A proline stood at the start of a short helix of the target, a bacterial stress-response A/B barrel domain-containing protein, its nonpolar ring exposed among polar and charged neighbours. A 92-residue minibinder was varied against this surface, with each trial made on the best design so far, called the parent. All structures and binding effects were computed rather than measured, and may be mistaken.

Target sequence: MIRHIVMFKLKEFQTPAEKQAKMQEIKDKLEALINKIDVLKMIRVDFNCNPAETWDIILTTELPTLEDVNTYANHPEHVAVAKGIIGPVKADRACVDYEIL

Starting binder sequence: SEQARIDRQMKAVMPRIRKLLKRLGAVVGEDDRAEFEDLKGSLDDAAELAKNPDDDDEIDPKGILKELKKQPKKLEKAIPKAKAKAAAKASQ

Backbone model:
Amino acid sequence: MIRHIVMFKLKEFQTPAEKQAKMQEIKDKLEALINKIDVLKMIRVDFNCNPAETWDIILTTELPTLEDVNTYANHPEHVAVAKGIIGPVKADRACVDYEIL
Amino acid sequence: SEQARIDRQMKAVMPRIRKLLKRLGAVVGEDDRAEFEDLKGSLDDAAELAKNPDDDDEIDPKGILKELKKQPKKLEKAIPKAKAKAAAKASQ
Repeated sequence: MIRHIVMFKLKEFQTPAEKQAKMQEIKDKLEALINKIDVLKMIRVDFNCNPAETWDIILTTELPTLEDVNTYANHPEHVAVAKGIIGPVKADRACVDYEIL
Repeated sequence: SEQARIDRQMKAVMPRIRKLLKRLGAVVGEDDRAEFEDLKGSLDDAAELAKNPDDDDEIDPKGILKELKKQPKKLEKAIPKAKAKAAAKASQ
């Protein structure tokens, strides 16, 4: 089993309310992928609560293999969210994949 | 070039996907219309990205093409399921 971890920094928003609304939309759209992508075994999106840190969102996913991570990443439903919803507001991305039992 | 090979293979697979989406759209019920339009939009967006890739990211045109090549079989299975669901609802 692979745990695939992604963090996002978002661009500036005019108001905190607009930022929160966008972050909730990202969470809802990403977590809905559990019903659309067969290789995706677990997904959750969590928000940074520490004002001293600058990364806004953490995405945690679990997939059987590294090949399945590529299947997930390039799946049309994921591409629609990553490019259509997140891409316009994304300032930075970091990723780590590691094996779990 | 690799992009030229991807473009050629896209031209080979996308007409089949479009035909199957048209057939699926003809049989989905009203309650499933929004999910169908989301699927259609997602496949169109993926095809566009494979032809006009961004510079960065976890997502690449070769990987998108691989997943698009799987879609005809998925859509072929989805059509009879949508027909059966619509027929069952019509008899309620």

In the starting model, Leu43 and Ala46 of the binder's second helix rested on that proline, Pro76, while Ser42 met target Glu77 and Leu49 met target Lys83. The acidic loop that followed formed salt bridges with target Lys83 and Arg93, and the third helix lay against target Thr71, Asn74 and His75.

The first trial combined p.Ile64Met and p.Glu67Gln in the binder's third helix. Ile64 had grazed target Asn74 and Val79, and Glu67 had lain against target Thr71, Asn74 and His75. If the binder took on both, its engagement was predicted to be preserved, and the parent was retained. Met64 packed on target Val79, Gln67 exchanged target Thr71 for Pro76, and binder Asp56 lost its salt bridge to target Lys83. Both replacements roughly conserved size, which may explain the tolerance.

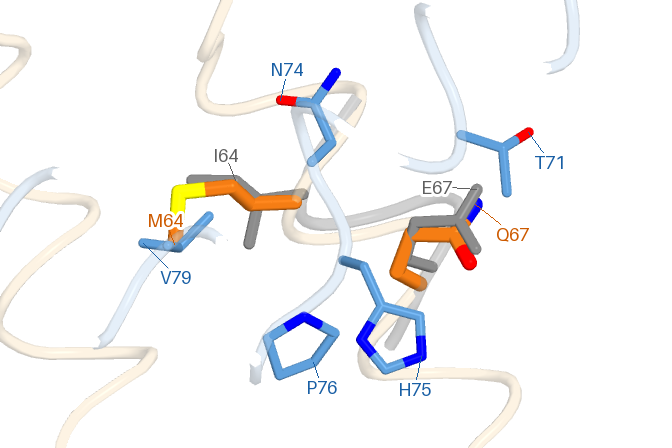
The p.Glu67Gln and p.Ile64Met mutations beside target Thr71, Asn74, His75, Pro76 and Val79, with old side chains gray, new ones orange and target residues blue. Throughout, dashed lines are the polar contacts of just the one model drawn; the text follows the consensus of the predictions, so the two can differ.

The second trial, p.Glu67Ser, shortened the same binder side chain facing target Thr71, Asn74 and His75. The direction of predicted binding was steeply downward. No reliable bound arrangement emerged, possibly because serine could not span those residues.

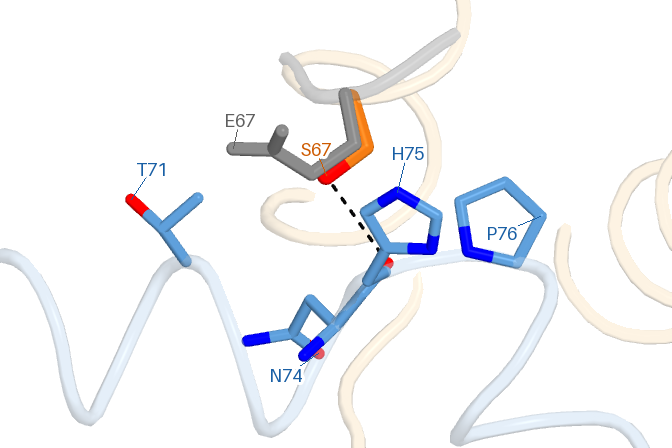
The p.Glu67Ser mutation with target Thr71, Asn74, His75 and Pro76.

Next, p.Glu67Lys reversed the charge at that contact, alongside p.Asp57Glu at a loop position that had no steady partner. With both in place, predicted binding fell sharply. The binder could not be placed with confidence. The charge reversal was the likelier cause, although it was not tested alone.

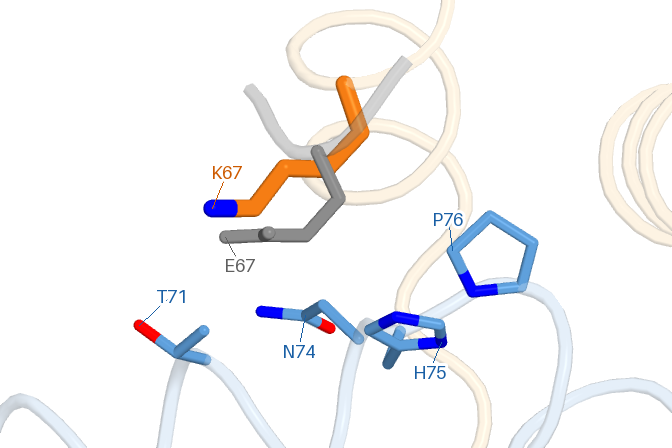
The p.Glu67Lys mutation with target Thr71, Asn74, His75 and Pro76.

The fourth trial turned to p.Ala4Glu, in the binder's first helix and away from the target. It made no appreciable difference to predicted binding and was not kept. Like the alanine, the glutamate made no lasting contact.

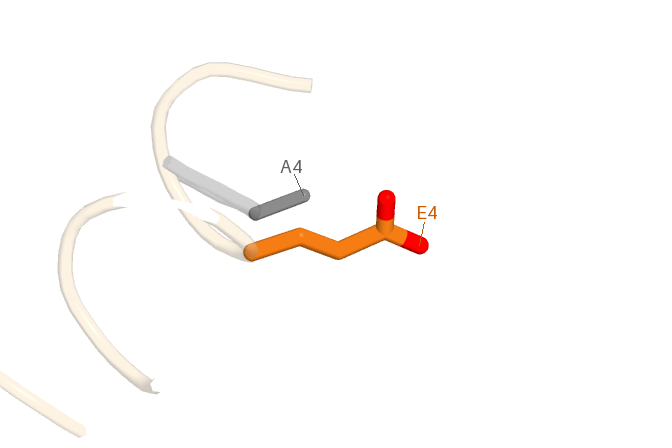
The p.Ala4Glu mutation, with no target residue close enough to draw.

In the second helix, p.Ser42Tyr replaced a serine that had packed against target Glu77 and hydrogen-bonded to it. Against the target, this form was predicted to perform worse than the parent. Its placement was uncertain, and the aromatic ring may have been too bulky for so close an approach.

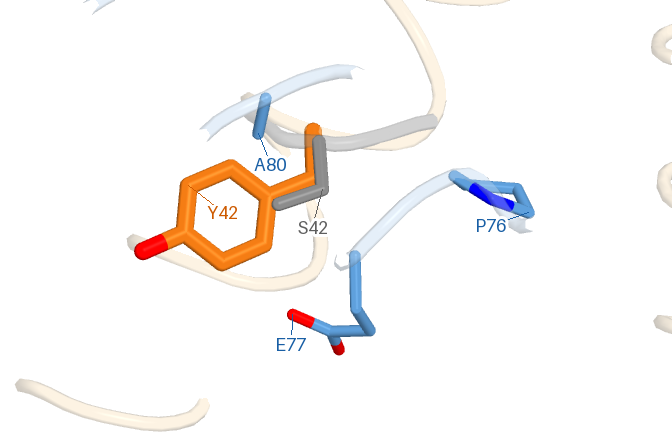
The p.Ser42Tyr mutation with target Pro76, Glu77 and Ala80.

The sixth trial paired p.Glu58Gln with p.Glu67Thr. In the binder's loop, Glu58 had hydrogen-bonded to target His78 and formed a salt bridge with target Arg93, while Glu67 had covered the patch around target Asn74. If the binder gave up both acids, its engagement was expected to be severely impaired. No dependable complex was obtained, and this trial could not apportion the loss between the two.

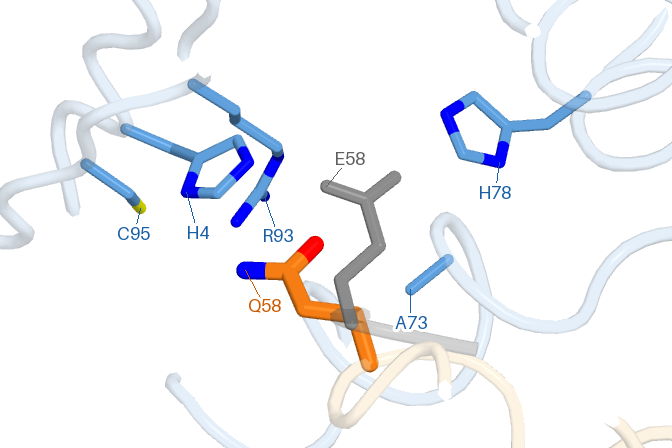
The p.Glu58Gln mutation with target His4, Ala73, His78, Arg93 and Cys95.

The mutations p.Ala78Gly and p.Ala84Lys altered two alanines of the binder's third helix that had no stable contact with the target. Predicted binding moved in neither direction, and the parent stood. Both new residues likewise stayed out of the interface.

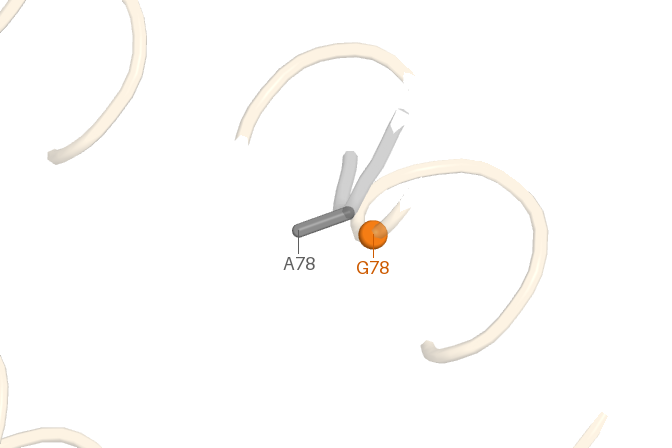
The p.Ala78Gly mutation, with no target residue near enough to show.

The eighth trial introduced p.Leu49Trp, where leucine had leaned on target Lys83, and p.Glu67Tyr, at the contact with target Thr71, Asn74 and His75. With the two aromatics in place, computed binding fell steeply. The model gave no trustworthy pose, and either ring might have crowded the interface.

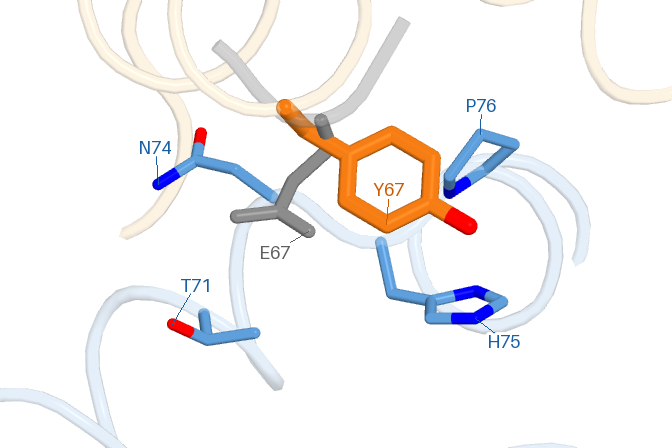
The p.Glu67Tyr mutation with target Thr71, Asn74, His75 and Pro76.

The ninth trial returned to p.Glu67Gln at the same contact, now with p.Ala12Lys at a first-helix position that had not engaged the target. The pair hurt predicted binding. The bound geometry was unresolved, so contacts offered no explanation. Since glutamine had been tolerated beside Met64, either that methionine had compensated for it or Lys12 carried a cost of its own.

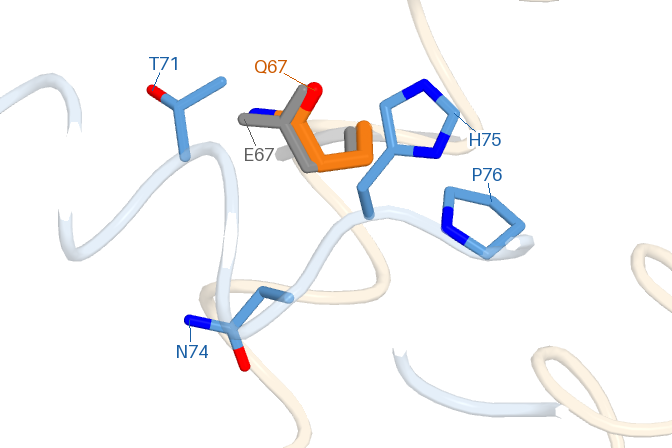
The p.Glu67Gln mutation with target Thr71, Asn74, His75 and Pro76.

Two loop mutations followed, p.Glu58Asn and p.Asp60Thr. Glu58 had engaged target His78 and Arg93, and Asp60 had made a backbone hydrogen bond with target Asn74. This form was predicted to perform far better than the parent, and replaced it. Asn58 and Thr60 both made backbone hydrogen bonds with target Asn74, and binder Asp57 took over the salt bridge to target Arg93. Binder Leu49 gained target Val79, although Asp56 released target Lys83. Shedding two charges may have let the very acidic loop settle more favourably, but neither mutation could be credited separately.

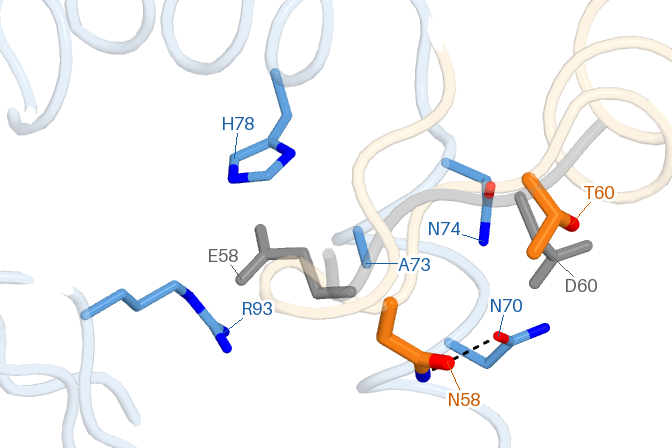
The p.Glu58Asn and p.Asp60Thr mutations with target Asn70, Ala73, Asn74, His78 and Arg93.

In the new parent, binder Ile64 packed against target Val79, and p.Ile64Leu moved the branch point of this side chain. If the binder took on leucine, its engagement was predicted to be impaired. Leu64 turned to target Asn74, with packing and a backbone hydrogen bond, while binder Ser42 lost target Glu77 and Leu49 lost target Val79. The shape of isoleucine seemed to help keep the second helix seated.

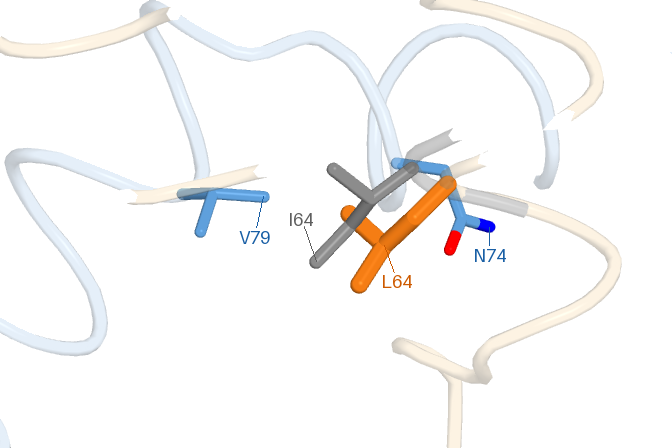
The p.Ile64Leu mutation with target Asn74 and Val79.

The twelfth trial applied p.Glu67Thr alone, where the glutamate still covered target Thr71, Asn74 and His75. The computed effect on binding was strongly downward. Thr67 retained target Asn74 and His75 and even hydrogen-bonded to the Asn74 backbone, but no longer reached target Thr71. The new bond apparently could not make up for the glutamate's reach or charge.

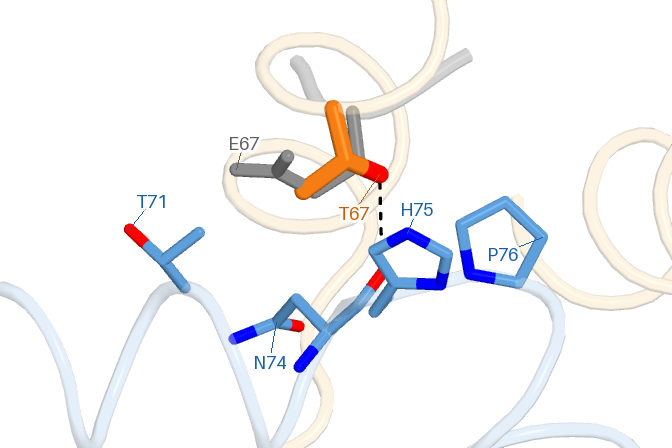
The p.Glu67Thr mutation with target Thr71, Asn74, His75 and Pro76.

In the loop, p.Asp57Pro removed an aspartate that had formed salt bridges with target Lys90 and Arg93. With proline in place, predicted binding rose, and the mutation was carried forward. Pro57 only brushed target Arg93, but binder Asp55 now packed on that arginine and paired with target Lys90, and Pro53 gained a backbone hydrogen bond with target Lys83. Binder Ile59 left target Val79 and Lys83, and Ser42 lost its hydrogen bond. Proline restricts the backbone and may have favoured a loop shape in which a neighbouring acid served the basic patch.

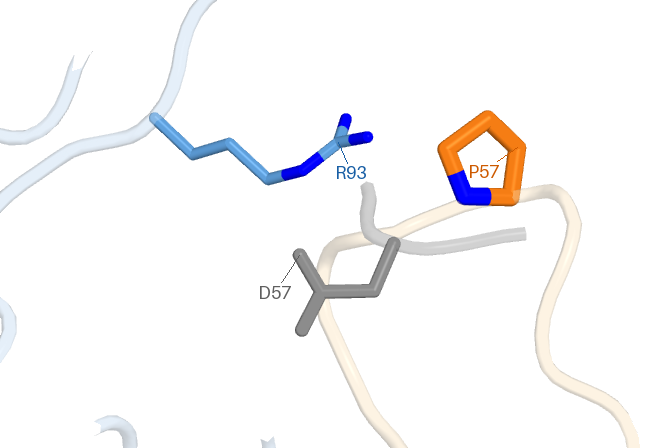
The p.Asp57Pro mutation near target Arg93, with the old binder laid onto the new pose.

Attention then passed to p.Ala46Trp, at a second-helix alanine resting on target Pro76. It greatly harmed predicted binding. The tryptophan spread over target His75, Pro76 and Val79, and polar contacts appeared elsewhere, but binder Leu68 lost its hold on target Pro76. The contacts did not readily explain so large a loss, though the indole may have been too big for the space between the helices.

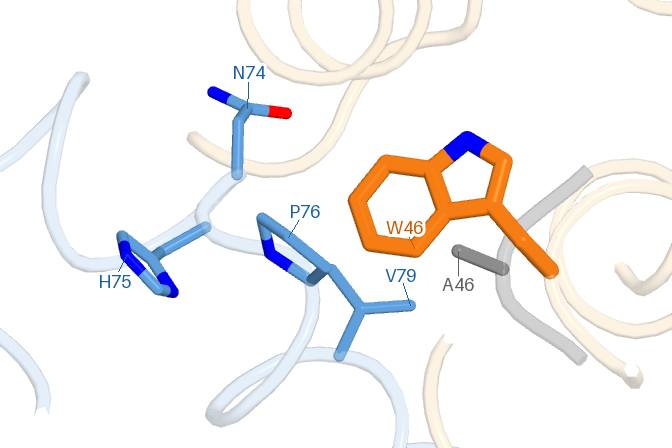
The p.Ala46Trp mutation with target Asn74, His75, Pro76 and Val79.

The fifteenth trial joined p.Glu35Asp, at a second-helix position without a steady partner, to p.Asn52Gln, at a loop residue with a backbone hydrogen bond to target Lys83. Against the target, this form was predicted to outperform the parent, and both mutations were kept. Gln52 preserved that bond, and Asp35 lightly touched target Lys36 and Glu77. Binder Asp38 gained a salt bridge to target Lys29, while Leu39 and Ser42 settled onto target Glu77 and Pro76, respectively. In exchange, Ala46 left target Pro76, and Pro53 and Asp54 lost their polar links to target Lys83. A small shift of the second helix was a plausible cause, attributable only to the pair.

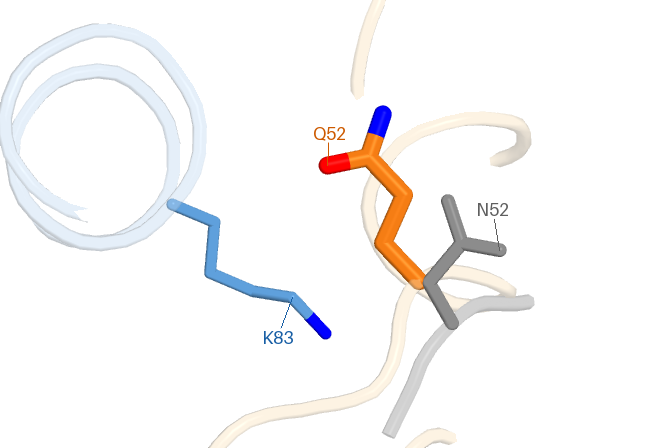
The p.Asn52Gln mutation with target Lys83.

Next came p.Leu39Met, where leucine had packed on target Glu77, and p.Glu67Arg, opposite target Thr71, Asn74 and His75. If the binder carried both, its engagement was expected to weaken. Arg67 kept those partners and added target Pro76, but Met39 scarcely reached target Glu77, and binder Ser42 came away from the proline. Looser packing of the second helix, the reversed charge, or both could have been responsible.

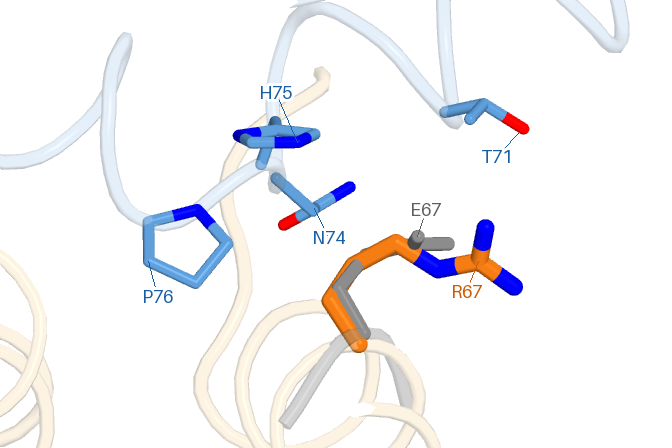
The p.Glu67Arg mutation with target Thr71, Asn74, His75 and Pro76.

The seventeenth trial placed p.Asp38Met and p.Ala50Thr in the second helix. Asp38 had bridged target Lys29 and Lys36, whereas Ala50 had only skimmed target Lys83. Predicted binding moved sharply downward. Met38 lay against target Lys29 but could form neither salt bridge, and Thr50 had no stable contact. The lost charge pairing was the more probable cause, though it was not isolated.

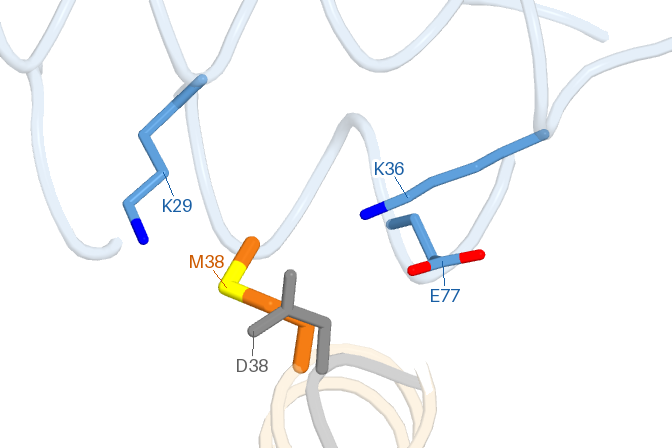
The p.Asp38Met mutation with target Lys29, Lys36 and Glu77.

In the same helix, p.Leu49Tyr was combined with p.Ala50Arg. Leu49 had packed on target Val79, Ala80 and Lys83, with a backbone hydrogen bond to that lysine, which Ala50 just touched. With both mutations in place, predicted binding fell. Tyr49 kept the leucine's contacts and added target Gly84, while Arg50 found no steady partner. The contacts left the loss unexplained, although the ring's bulk or a positive charge near target Lys83 may have contributed.

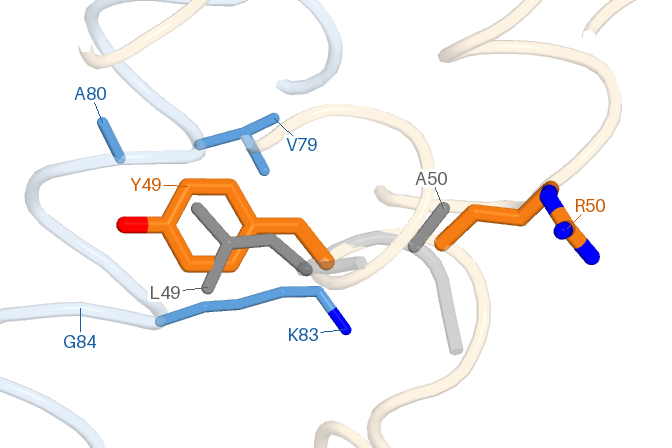
The p.Leu49Tyr and p.Ala50Arg mutations with target Val79, Ala80, Lys83 and Gly84.

The best design overall was that of the fifteenth trial, carrying p.Glu35Asp, p.Asn52Gln, p.Asp57Pro, p.Glu58Asn and p.Asp60Thr. It ranked far above the start in predicted binding, and its interface was modelled with confidence.

Final binder sequence: SEQARIDRQMKAVMPRIRKLLKRLGAVVGEDDRADFEDLKGSLDDAAELAKQPDDDPNITPKGILKELKKQPKKLEKAIPKAKAKAAAKASQ

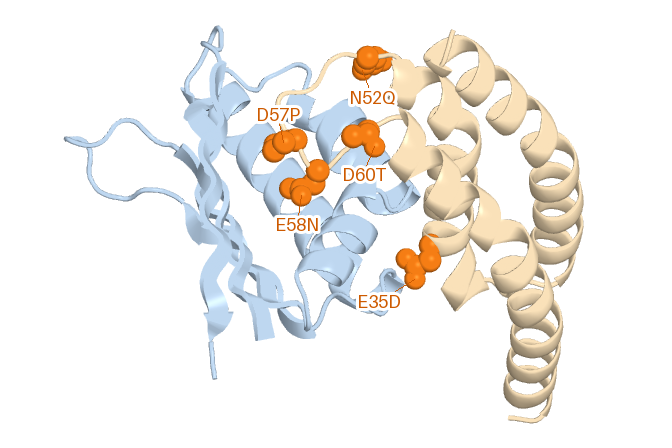
The final complex, with the target pale blue, the binder pale orange and side chains that differ from the start as orange spheres.

Taken together, the predictions favoured a binder that covered the target's Pro76 to Lys83 helix with small or aliphatic side chains: Leu39, Ser42, Leu43, Leu49 and Ile64. Around this core they favoured acids facing the target's basic residues, with binder Asp38 at target Lys29 and Lys36, and Asp54 to Asp56 at target Lys90 and Arg93. The rest of the binder's loop did best with proline at position 57 and neutral Asn58 and Thr60 making backbone hydrogen bonds with target Asn74. At binder position 67, against target Thr71, Asn74 and His75, nothing surpassed glutamate, and glutamine matched it in only one of two pairings. The predictions disfavoured short side chains at that position, leucine at 64, and large aromatics at 42 or 46. On the weaker evidence of paired mutations, they also argued against a basic or aromatic residue at 67, an aromatic at 49, and loss of the acid at 38.